Client: One arginine stands out at this site. It sits right beside the initial methionine of the target, RNA 2',3'-cyclic phosphodiesterase from Bacillota, and in the modelled complex two aspartates of the binder, a nanobody, pair with it. Here are both chains.

Target sequence: MRLFVAVTFTESIKTAVYEVEERLRQYCNGGTFTNRENLHLTVVFIGETNRIEEVKQAMNGAVSKIAAEPFLITINGLGKFRRNEGDIYWMGIEKQEVLWKLQKALVKELKEAGFYDIDDREYKPHLTLGRRVRVKNDFHEKEFAKDIPSLKMEVGKISLMKSERVNGKLVYTEIYHTIIHC

Starting binder sequence: QVQLQESGGGLVQAGGSLRLSCAASGGVSGIAWMAWFRQAPGKAREFAAGIGRGGLMTDYEDSVKGRFTISRDNAKNTMYLQMNSLKPEDTAVYYCAALDDPNITNVDDEDVYDYWGKGTQVTVSS

Structure prediction before any mutation:
Amino acid sequence: MRLFVAVTFTESIKTAVYEVEERLRQYCNGGTFTNRENLHLTVVFIGETNRIEEVKQAMNGAVSKIAAEPFLITINGLGKFRRNEGDIYWMGIEKQEVLWKLQKALVKELKEAGFYDIDDREYKPHLTLGRRVRVKNDFHEKEFAKDIPSLKMEVGKISLMKSERVNGKLVYTEIYHTIIHC
Amino acid sequence: QVQLQESGGGLVQAGGSLRLSCAASGGVSGIAWMAWFRQAPGKAREFAAGIGRGGLMTDYEDSVKGRFTISRDNAKNTMYLQMNSLKPEDTAVYYCAALDDPNITNVDDEDVYDYWGKGTQVTVSS
């Protein structure tokens, strides 16, 4: 199974983010935009493995080690990564100490469980809106960003997601989650 | 900017072998994943194989499992695709691709790859 660990969004958050994505799309000559149902925040990419129980244990250990309680994240702003074939546009996550600590703990737990190839570079959470994006001449990023709402969401779990193609479509399915308890 | 250059394509008889190479240059320290995609005549471009930054995590399309082996030499910034037991249906342009975002979720999606080579032709005759 192709696996990653994510923060999943409520339907109201998905709707609000998707409205930003659709508005951005009006200023674009090209690009591939994230399907509404696939909107998420990646915590750790794992890749192809059959070691599902070890991943679950690493998730449980990371939450336990951080002594986590539910915490708020704030989604806002517009950023991009420049690329040769068109840019990647994303909404940012405000600095949140618990989220960063949880990600670091999860990377450590996974490496100790034998997932040695986990990318341990600095965590840069972002919510991808589109890839290979080419904007029109009348796009003014700073003015566009003024109308992007600041969205707050409680994180009460982290989810183990399976990535697969079903009839040629990319589908993310939650196969496990770890609850963050008080 | 990351630049990718493929080599090793050519004409081979069915049952034969080829080894493709992809040399990366530019901002190579940022590369999180590399992959081979292929495009057969009249078909969409499809994922063949991918490899993680450390060279240990690999992923293969079902049609090439057991015949193709992906590897990576980070000292040379080069990825390889060893293709054995080649079939006429393996005839395609093979593209090297790379991405530098460690937060990716699906390595077989061509839209997540930001850097592409120009491709190398592999032709398998019957």
């Amino acid at each position: 199974m192709r696996l990653f660990v994510a923060v999943t969004f409520t339907e109201s958050i998905k709707t609000a983010v998707y409205e930003v994505e659709e508005r951005l799309r009006q200023y674009c000559n090209g690009g591939t935009f994230t399907n509404r149902e696939n909107l998420h925040l990646t915590v750790v990419f794992i890749g192809e493995t059959n070691r599902i129980e070890e991943v679950k244990q690493a998730m449980n250990g990371a939450v336990s080690k951080i002594a986590a309680e539910p915490f708020l994240i704030t989604i806002n702003g517009l950023g991009k990564f420049r690329r040769n074939e068109g840019d990647i546009y994303w909404m940012g996550i405000e600095k949140q100490e618990v989220l960063w600590k949880l990600q670091k703990a999860l990377v450590k737990e996974l490496k100790e469980a034998g997932f040695y190839d986990i990318d341990d570079r600095e965590y840069k959470p972002h919510l991808t809106l589109g890839r290979r994006v080419r904007v029109k001449n009348d796009f003014h990023e700073k003015e566009f960003a003024k109308d992007i709402p600041s969205l707050k969401m409680e994180v009460g779990k982290i989810s183990l997601m399976k990535s697969e193609r079903v009839n040629g479509k990319l589908v993310y399915t939650e196969i496990y989650h770890t609850i963050i308890h008080c | 900017q990351v630049q990718l250059q493929e080599s090793g394509g050519g004409l081979v008889q069915a049952g034969g072998s080829l080894r493709l190479s992809c040399a990366a240059s530019g901002g190579v320290s940022g590369i999180a994943w590399m992959a081979w995609f292929r495009q057969a005549p009249g078909k969409a471009r499809e994922f063949a194989a991918g490899i993680g930054r450390g060279g240990l995590m690999t992923d293969y399309e079902d049609s090439v499992k057991g015949r193709f082996t992906i590897s990576r030499d980070n000292a040379k910034n080069t990825m390889y695709l060893q293709m054995n037991s080649l079939k006429p249906e393996d005839t395609a342009v093979y593209y090297c691709a790379a991405l530098d975002d460690p937060n990716i979720t699906n390595v077989d999606d061509e839209d997540v790859y930001d850097y592409w080579g120009k491709g190398t032709q592999v032709t398998v005759s019957s």

Consultant: That residue is Arg2 of the target, and its partners are the binder's Asp59, in CDR2, and Asp108, in CDR3. Numbers simply count along each chain, not by an antibody scheme. Both the structures and the binding effects discussed here are inferred by computation; none has been observed in an experiment. The starting design is the first template, and each variant is compared with the template of its moment.

Client: Start in CDR2 with Met57Tyr. The methionine lies against the target's Ile46 and Asp117, and its backbone hydrogen-bonds to Asp117. Is the substitution expected to increase affinity?

Consultant: No; a decrease is predicted, so the template stays. Tyr57 keeps the backbone bond to Asp117 but leaves Ile46, resting on Gly47 and Glu48 instead, with a side-chain hydrogen bond to the backbone of Glu48. The likely cost is a greasy contact exchanged for a more polar one.

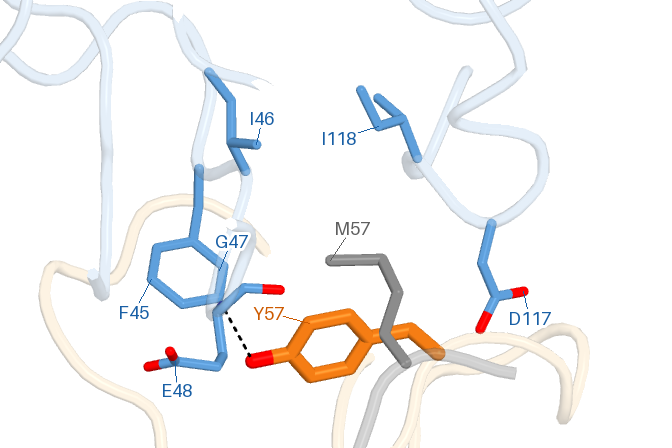
Close-up of Met57Tyr, with the old side chain in gray, the new one in orange and target residues including Ile46, Glu48 and Asp117 in blue. In every panel, a dashed line is a polar contact in that particular model; only those that persist from model to model count as bonds in the text.

Client: Two positions earlier, Gly55Tyr. The glycine only grazes the target's Asp117. Does predicted binding drop?

Consultant: No, it is expected to hold steady, and the template is unchanged. Tyr55 gains a backbone hydrogen bond to Asp117 while neighbouring Gly54 loses its own. That apparent trade may be why the large ring changes so little.

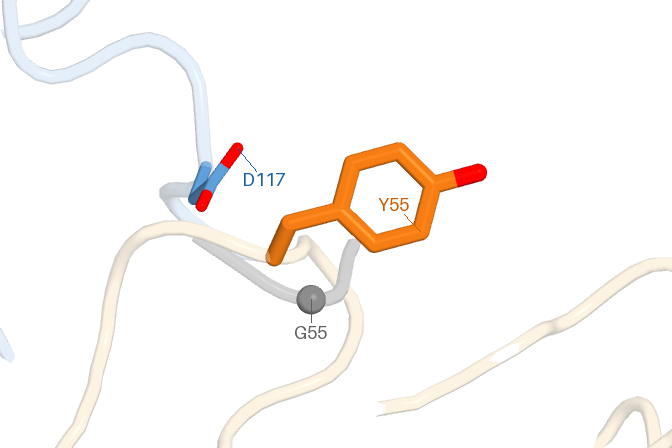
Close-up of Gly55Tyr beside the target's Asp117.

Client: Now CDR3, with Asp101Thr. The aspartate hydrogen-bonds to the target's His126 and forms a salt bridge with its Arg131. Does the substitution make a better or a worse binder?

Consultant: A worse one, by a large predicted margin, so the template stays. Thr101 turns to Phe81 and a hydrogen bond with Arg83, and the links to His126 and Arg131 disappear. Threonine has no charge to offer an arginine, which probably accounts for much of the loss.

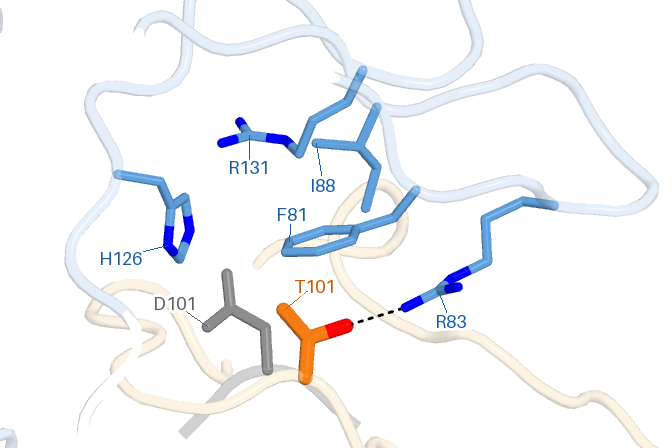
Close-up of Asp101Thr with the target's Phe81, Arg83, Ile88, His126 and Arg131.

Client: Further along the same loop, suppose someone swaps in Thr105Val. The threonine nestles among the target's Phe4, His40, Thr42 and Tyr172, and hydrogen-bonds to Tyr172. Is that an upgrade?

Consultant: Yes, a plain upgrade is predicted, and this variant becomes the template. Val105 gives up the hydrogen bond and sits against Phe4, Phe45 and Tyr172. A nonpolar side chain plausibly suits those aromatic neighbours better than a hydroxyl does. Next door, Ile104 also comes to rest on Arg131.

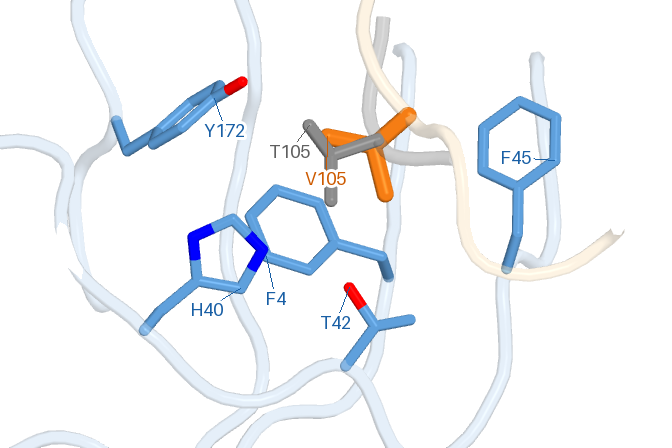
Close-up of Thr105Val with the target's Phe4, His40, Thr42, Phe45 and Tyr172.

Client: Evaluate Asp100Glu, also in CDR3. In the current template the aspartate has only marginal contact with the target's Arg83 and Arg121. Better, worse or equivalent?

Consultant: Equivalent, according to the predictions, so the template stands. Glu100 forms a salt bridge with Arg83, yet no gain is expected. The charge is the same before and after, which may be why the outcome is too.

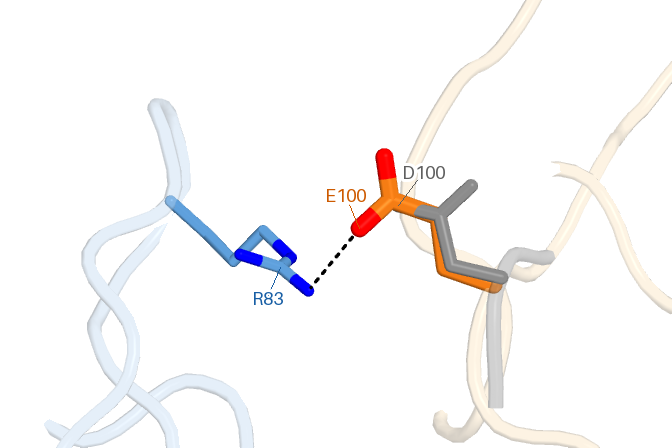
Close-up of Asp100Glu beside the target's Arg83.

Client: Over to CDR1 and Ser29Arg. The serine's backbone hydrogen-bonds to the target's Arg121. Is this a neutral change for binding?

Consultant: Yes, it is predicted to be neutral, and the template is kept. The backbone bond to Arg121 survives, and the new side chain finds no partner of its own. Since the contact belongs to the backbone, the side chain seems to matter little.

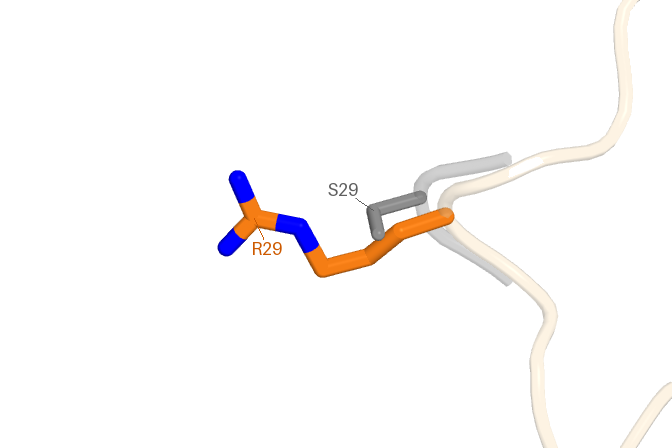
Close-up of Ser29Arg; no target residue is close enough to be drawn.

Client: Ile31Gln is in the same loop, where the isoleucine has only a glancing contact with the target's Arg121. Is an increase in affinity expected?

Consultant: No; a decrease is predicted, and the template remains. Gln31 is just as peripheral to Arg121. Elsewhere, Ser29 loses its backbone bond to Arg121 and Asp111 loses its contact with Arg132. Those losses may contribute, but nothing at position 31 itself explains the result.

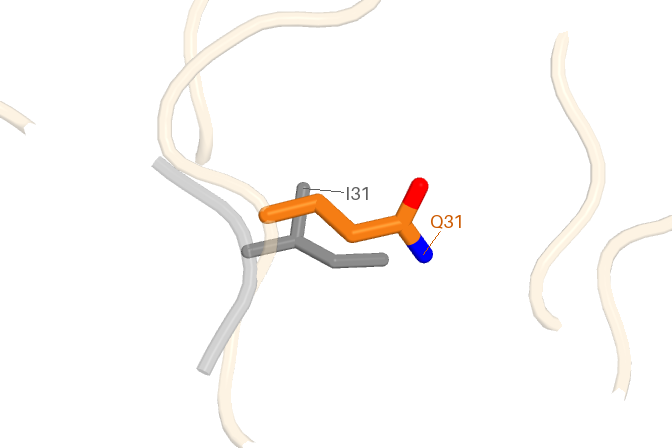
Close-up of Ile31Gln; no target residue is close enough to be drawn.

Client: Back to position 29, this time with Ser29His. The starting contact is again the serine's backbone bond to the target's Arg121. Judge whether binding drops.

Consultant: It is expected to hold steady, and the template does not change. His29 keeps the same backbone bond and adds nothing else. As with arginine here, the side chain appears to be a bystander.

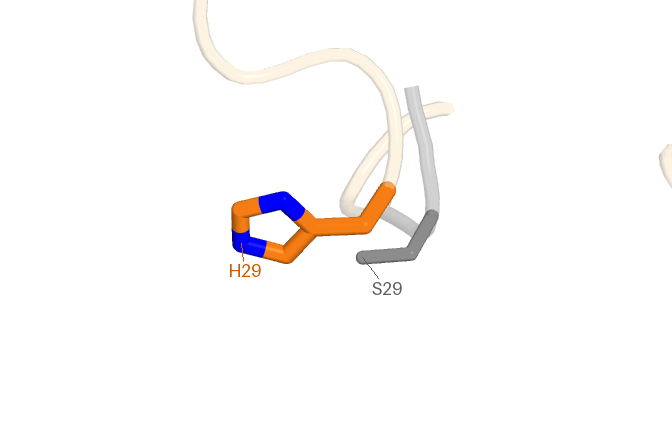
Close-up of Ser29His; no target residue is close enough to be drawn.

Client: In CDR3, Asp109His. The aspartate sits at the edge of contact with the target's Arg165. Does this turn the template into a better or a worse binder?

Consultant: A worse binder, on the predictions, so the template stays. His109 is no closer to Arg165 than the aspartate was, and the listed contacts do not change. One possible reason is the loss of a negative charge near that arginine.

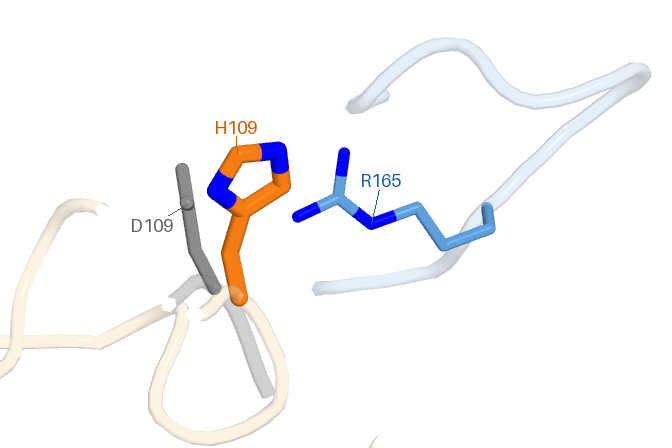
Close-up of Asp109His beside the target's Arg165.

Client: Suppose Gly52Ala is made in CDR2. The glycine has slight contact with the target's Asp117. Would that be an upgrade?

Consultant: No, the predictions call it a wash, and the template is retained. Ala52 rests more firmly against Asp117, but one added methyl group is a small change and apparently buys nothing measurable in the model.

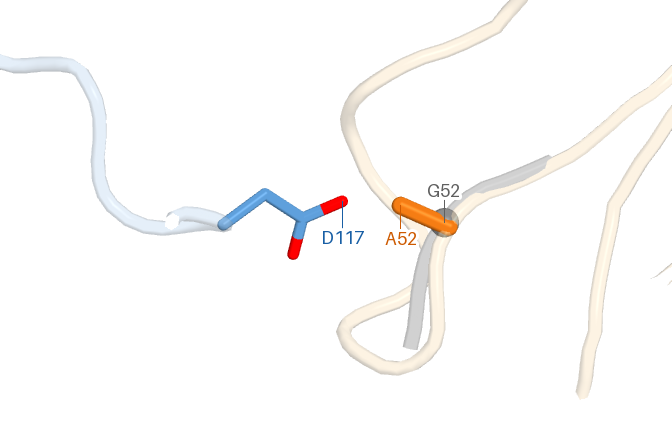
Close-up of Gly52Ala beside the target's Asp117.

Client: Position 101 again, with Asp101Tyr. In this template the aspartate hydrogen-bonds to the target's His126. Better, worse or equivalent?

Consultant: Worse, and the predicted drop is large; the template stays. Tyr101 covers Phe81, Lys124 and His126 and hydrogen-bonds to the backbone of Lys124, so it touches more of the target. The backbone bonds from Ser29 to Arg121 and from Asn103 to Thr42 are lost, however. Like threonine, tyrosine lacks the acid's charge, the likeliest shared fault.

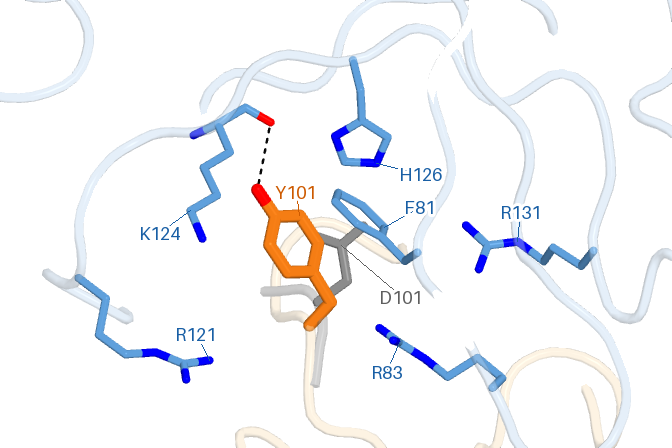
Close-up of Asp101Tyr with the target's Phe81, Arg83, Arg121, Lys124, His126 and Arg131.

Client: Leu99Tyr is near the start of CDR3, where the leucine makes no steady contact with the target. Is it a neutral change?

Consultant: No, it is predicted to be beneficial, and this variant becomes the template, carrying Thr105Val with it. Tyr99 makes no steady target contact either. Val105 now reaches Thr42, while Asp111 loses its contacts with Thr32 and Arg132. These mixed shifts do not explain the gain.

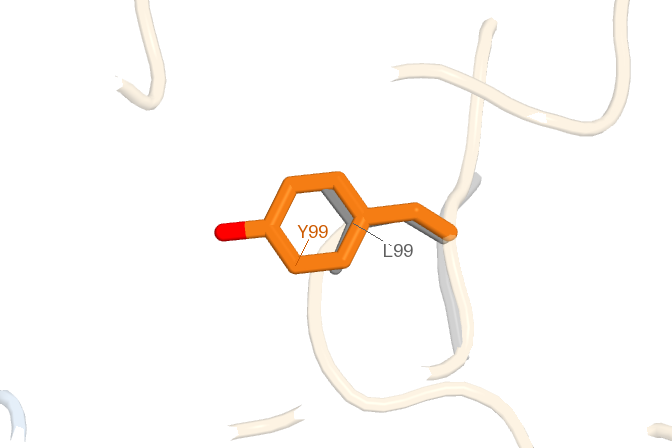
Close-up of Leu99Tyr; no target residue is close enough to be drawn.

Client: In CDR2, Gly54Ser. The glycine's backbone hydrogen-bonds to the target's Asp117. Is higher affinity expected?

Consultant: No; a decrease is predicted, and the template holds. Ser54 bonds to Asp117 through its side chain instead, and Gly55 next door loses its backbone bond to the same residue. The new bond may not make up for the backbone ones.

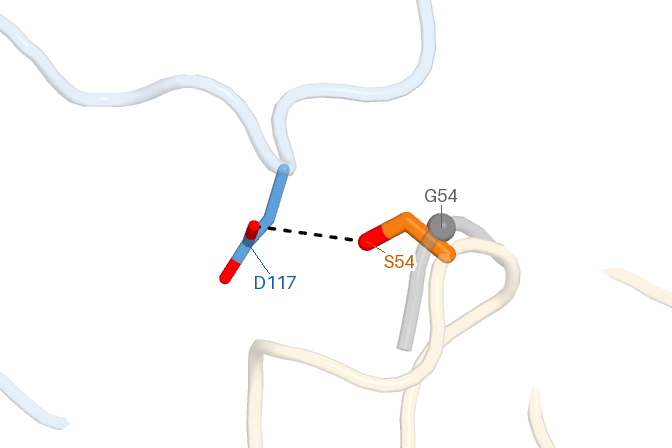
Close-up of Gly54Ser beside the target's Asp117.

Client: Late in CDR3, Asp114Glu. The aspartate lies against the target's Arg83 and forms a salt bridge with it. Does binding drop?

Consultant: No, it is expected to hold steady, with the template unchanged. Glu114 preserves the salt bridge and also touches Ile88. Keeping the negative charge is probably what keeps the variant level.

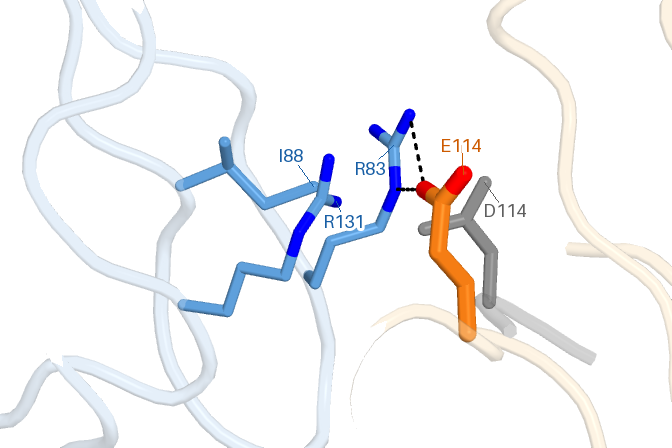
Close-up of Asp114Glu with the target's Arg83, Ile88 and Arg131.

Client: Asp59Lys returns to Arg2. The CDR2 aspartate forms a salt bridge with that target arginine, though it also sits near the target's Glu48, a like charge. Better or worse binder?

Consultant: Worse, with a large predicted loss, so the template stays. Lys59 does pair with Glu48, but the bridge to Arg2 is gone and a positive charge now sits in its place. That reversal is the likely problem, though contacts by Gly55, Asn103 and Val105 also fade.

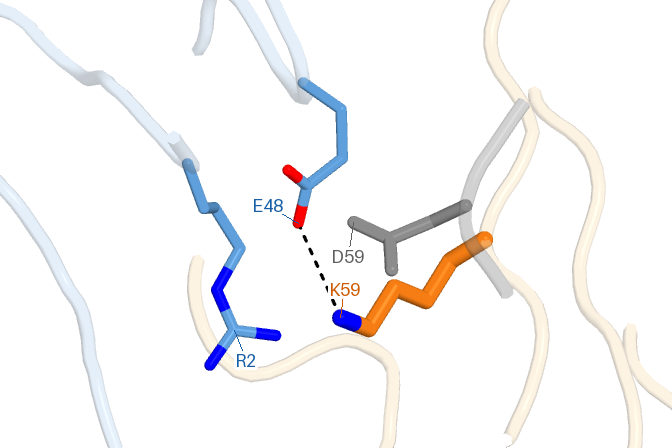
Close-up of Asp59Lys with the target's Arg2 and Glu48.

Client: Suppose Val107Asp is swapped into CDR3. The valine lies against the target's Arg2 and Phe45. An upgrade?

Consultant: No, a severe downgrade is predicted, and the template is kept. Asp107 forms a salt bridge with Arg2, and Asp109 gains one with Arg165, but the contact with Phe45 is lost. A charged group is probably a poor substitute for a nonpolar one beside that ring.

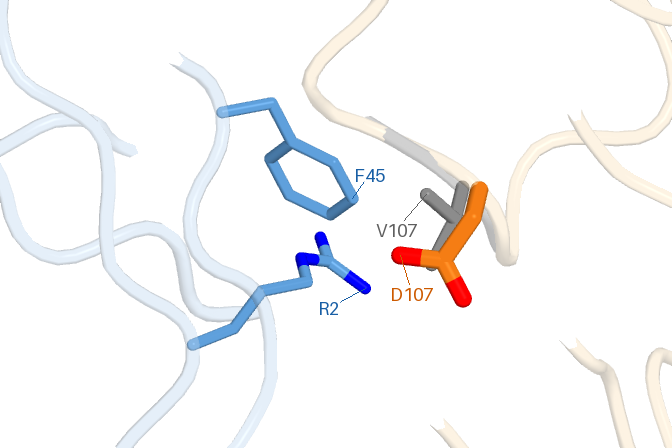
Close-up of Val107Asp with the target's Arg2 and Phe45.

Client: Evaluate Asp114Ser, where the aspartate again has its contact and salt bridge with the target's Arg83.

Consultant: A worse binder is predicted, and the template stays. Ser114 still touches Arg83 and hydrogen-bonds to it, but cannot form a salt bridge. Set beside the level result for glutamate, this suggests the charge is what counts.

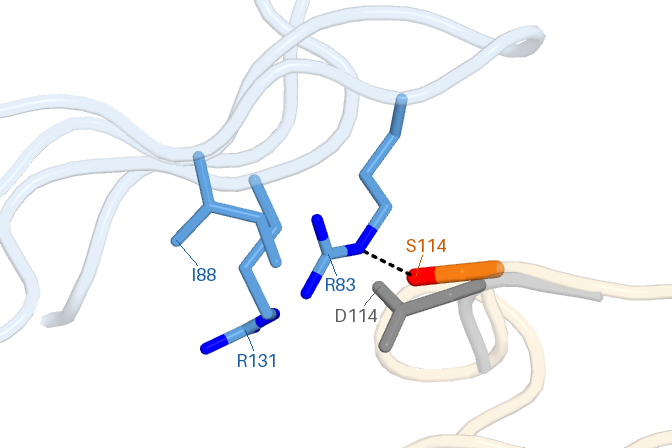
Close-up of Asp114Ser with the target's Arg83, Ile88 and Arg131.

Client: Thr58Arg, in CDR2, where the threonine just brushes the target's Glu48. Is it neutral?

Consultant: Yes, neutral by prediction, so the template stands. Arg58 stays equally marginal to Glu48 and forms no salt bridge, which fits the lack of change.

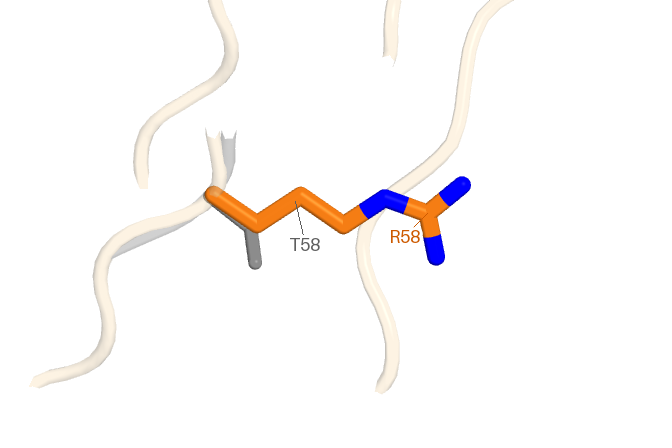
Close-up of Thr58Arg; no target residue is close enough to be drawn.

Client: That is the last variant. Which design is best overall?

Consultant: The template carrying Thr105Val and Leu99Tyr, which is predicted to be far better than the starting design.

Final binder sequence: QVQLQESGGGLVQAGGSLRLSCAASGGVSGIAWMAWFRQAPGKAREFAAGIGRGGLMTDYEDSVKGRFTISRDNAKNTMYLQMNSLKPEDTAVYYCAAYDDPNIVNVDDEDVYDYWGKGTQVTVSS

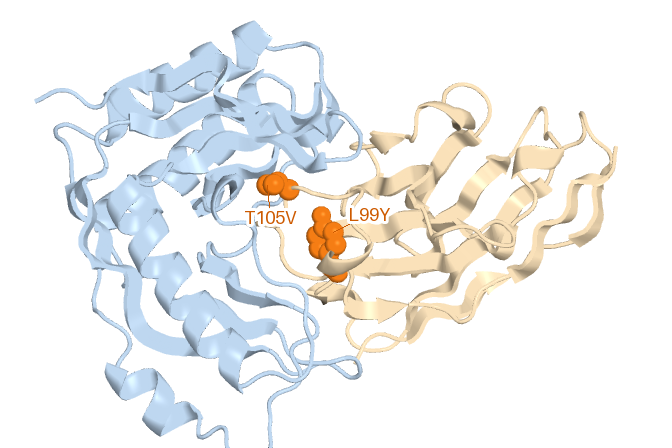
The whole final complex, with the target in pale blue, the binder in pale orange and the side chains that differ from the start as orange spheres.

Client: What, then, does this target want from a binder?

Consultant: The predictions favor acids facing its arginines. Asp59 should stay acidic for Arg2, and lysine there is to be avoided. Position 114 accepts aspartate or glutamate against Arg83, but not serine. Asp101 tolerates neither threonine nor tyrosine, and Asp109 is favored over histidine, though its contacts say little about why. Position 100 takes either acid.

Between the charges, the target's aromatic patch favors nonpolar side chains: valine at 105 and 107, with no charge at 107, and methionine rather than tyrosine at 57. Along Asp117, glycine is preferred to serine at 54, while 52 and 55 tolerate the larger residues tried. Positions 29 and 58 look permissive. Isoleucine at 31 and tyrosine at 99 are also favored, for reasons the contacts leave open.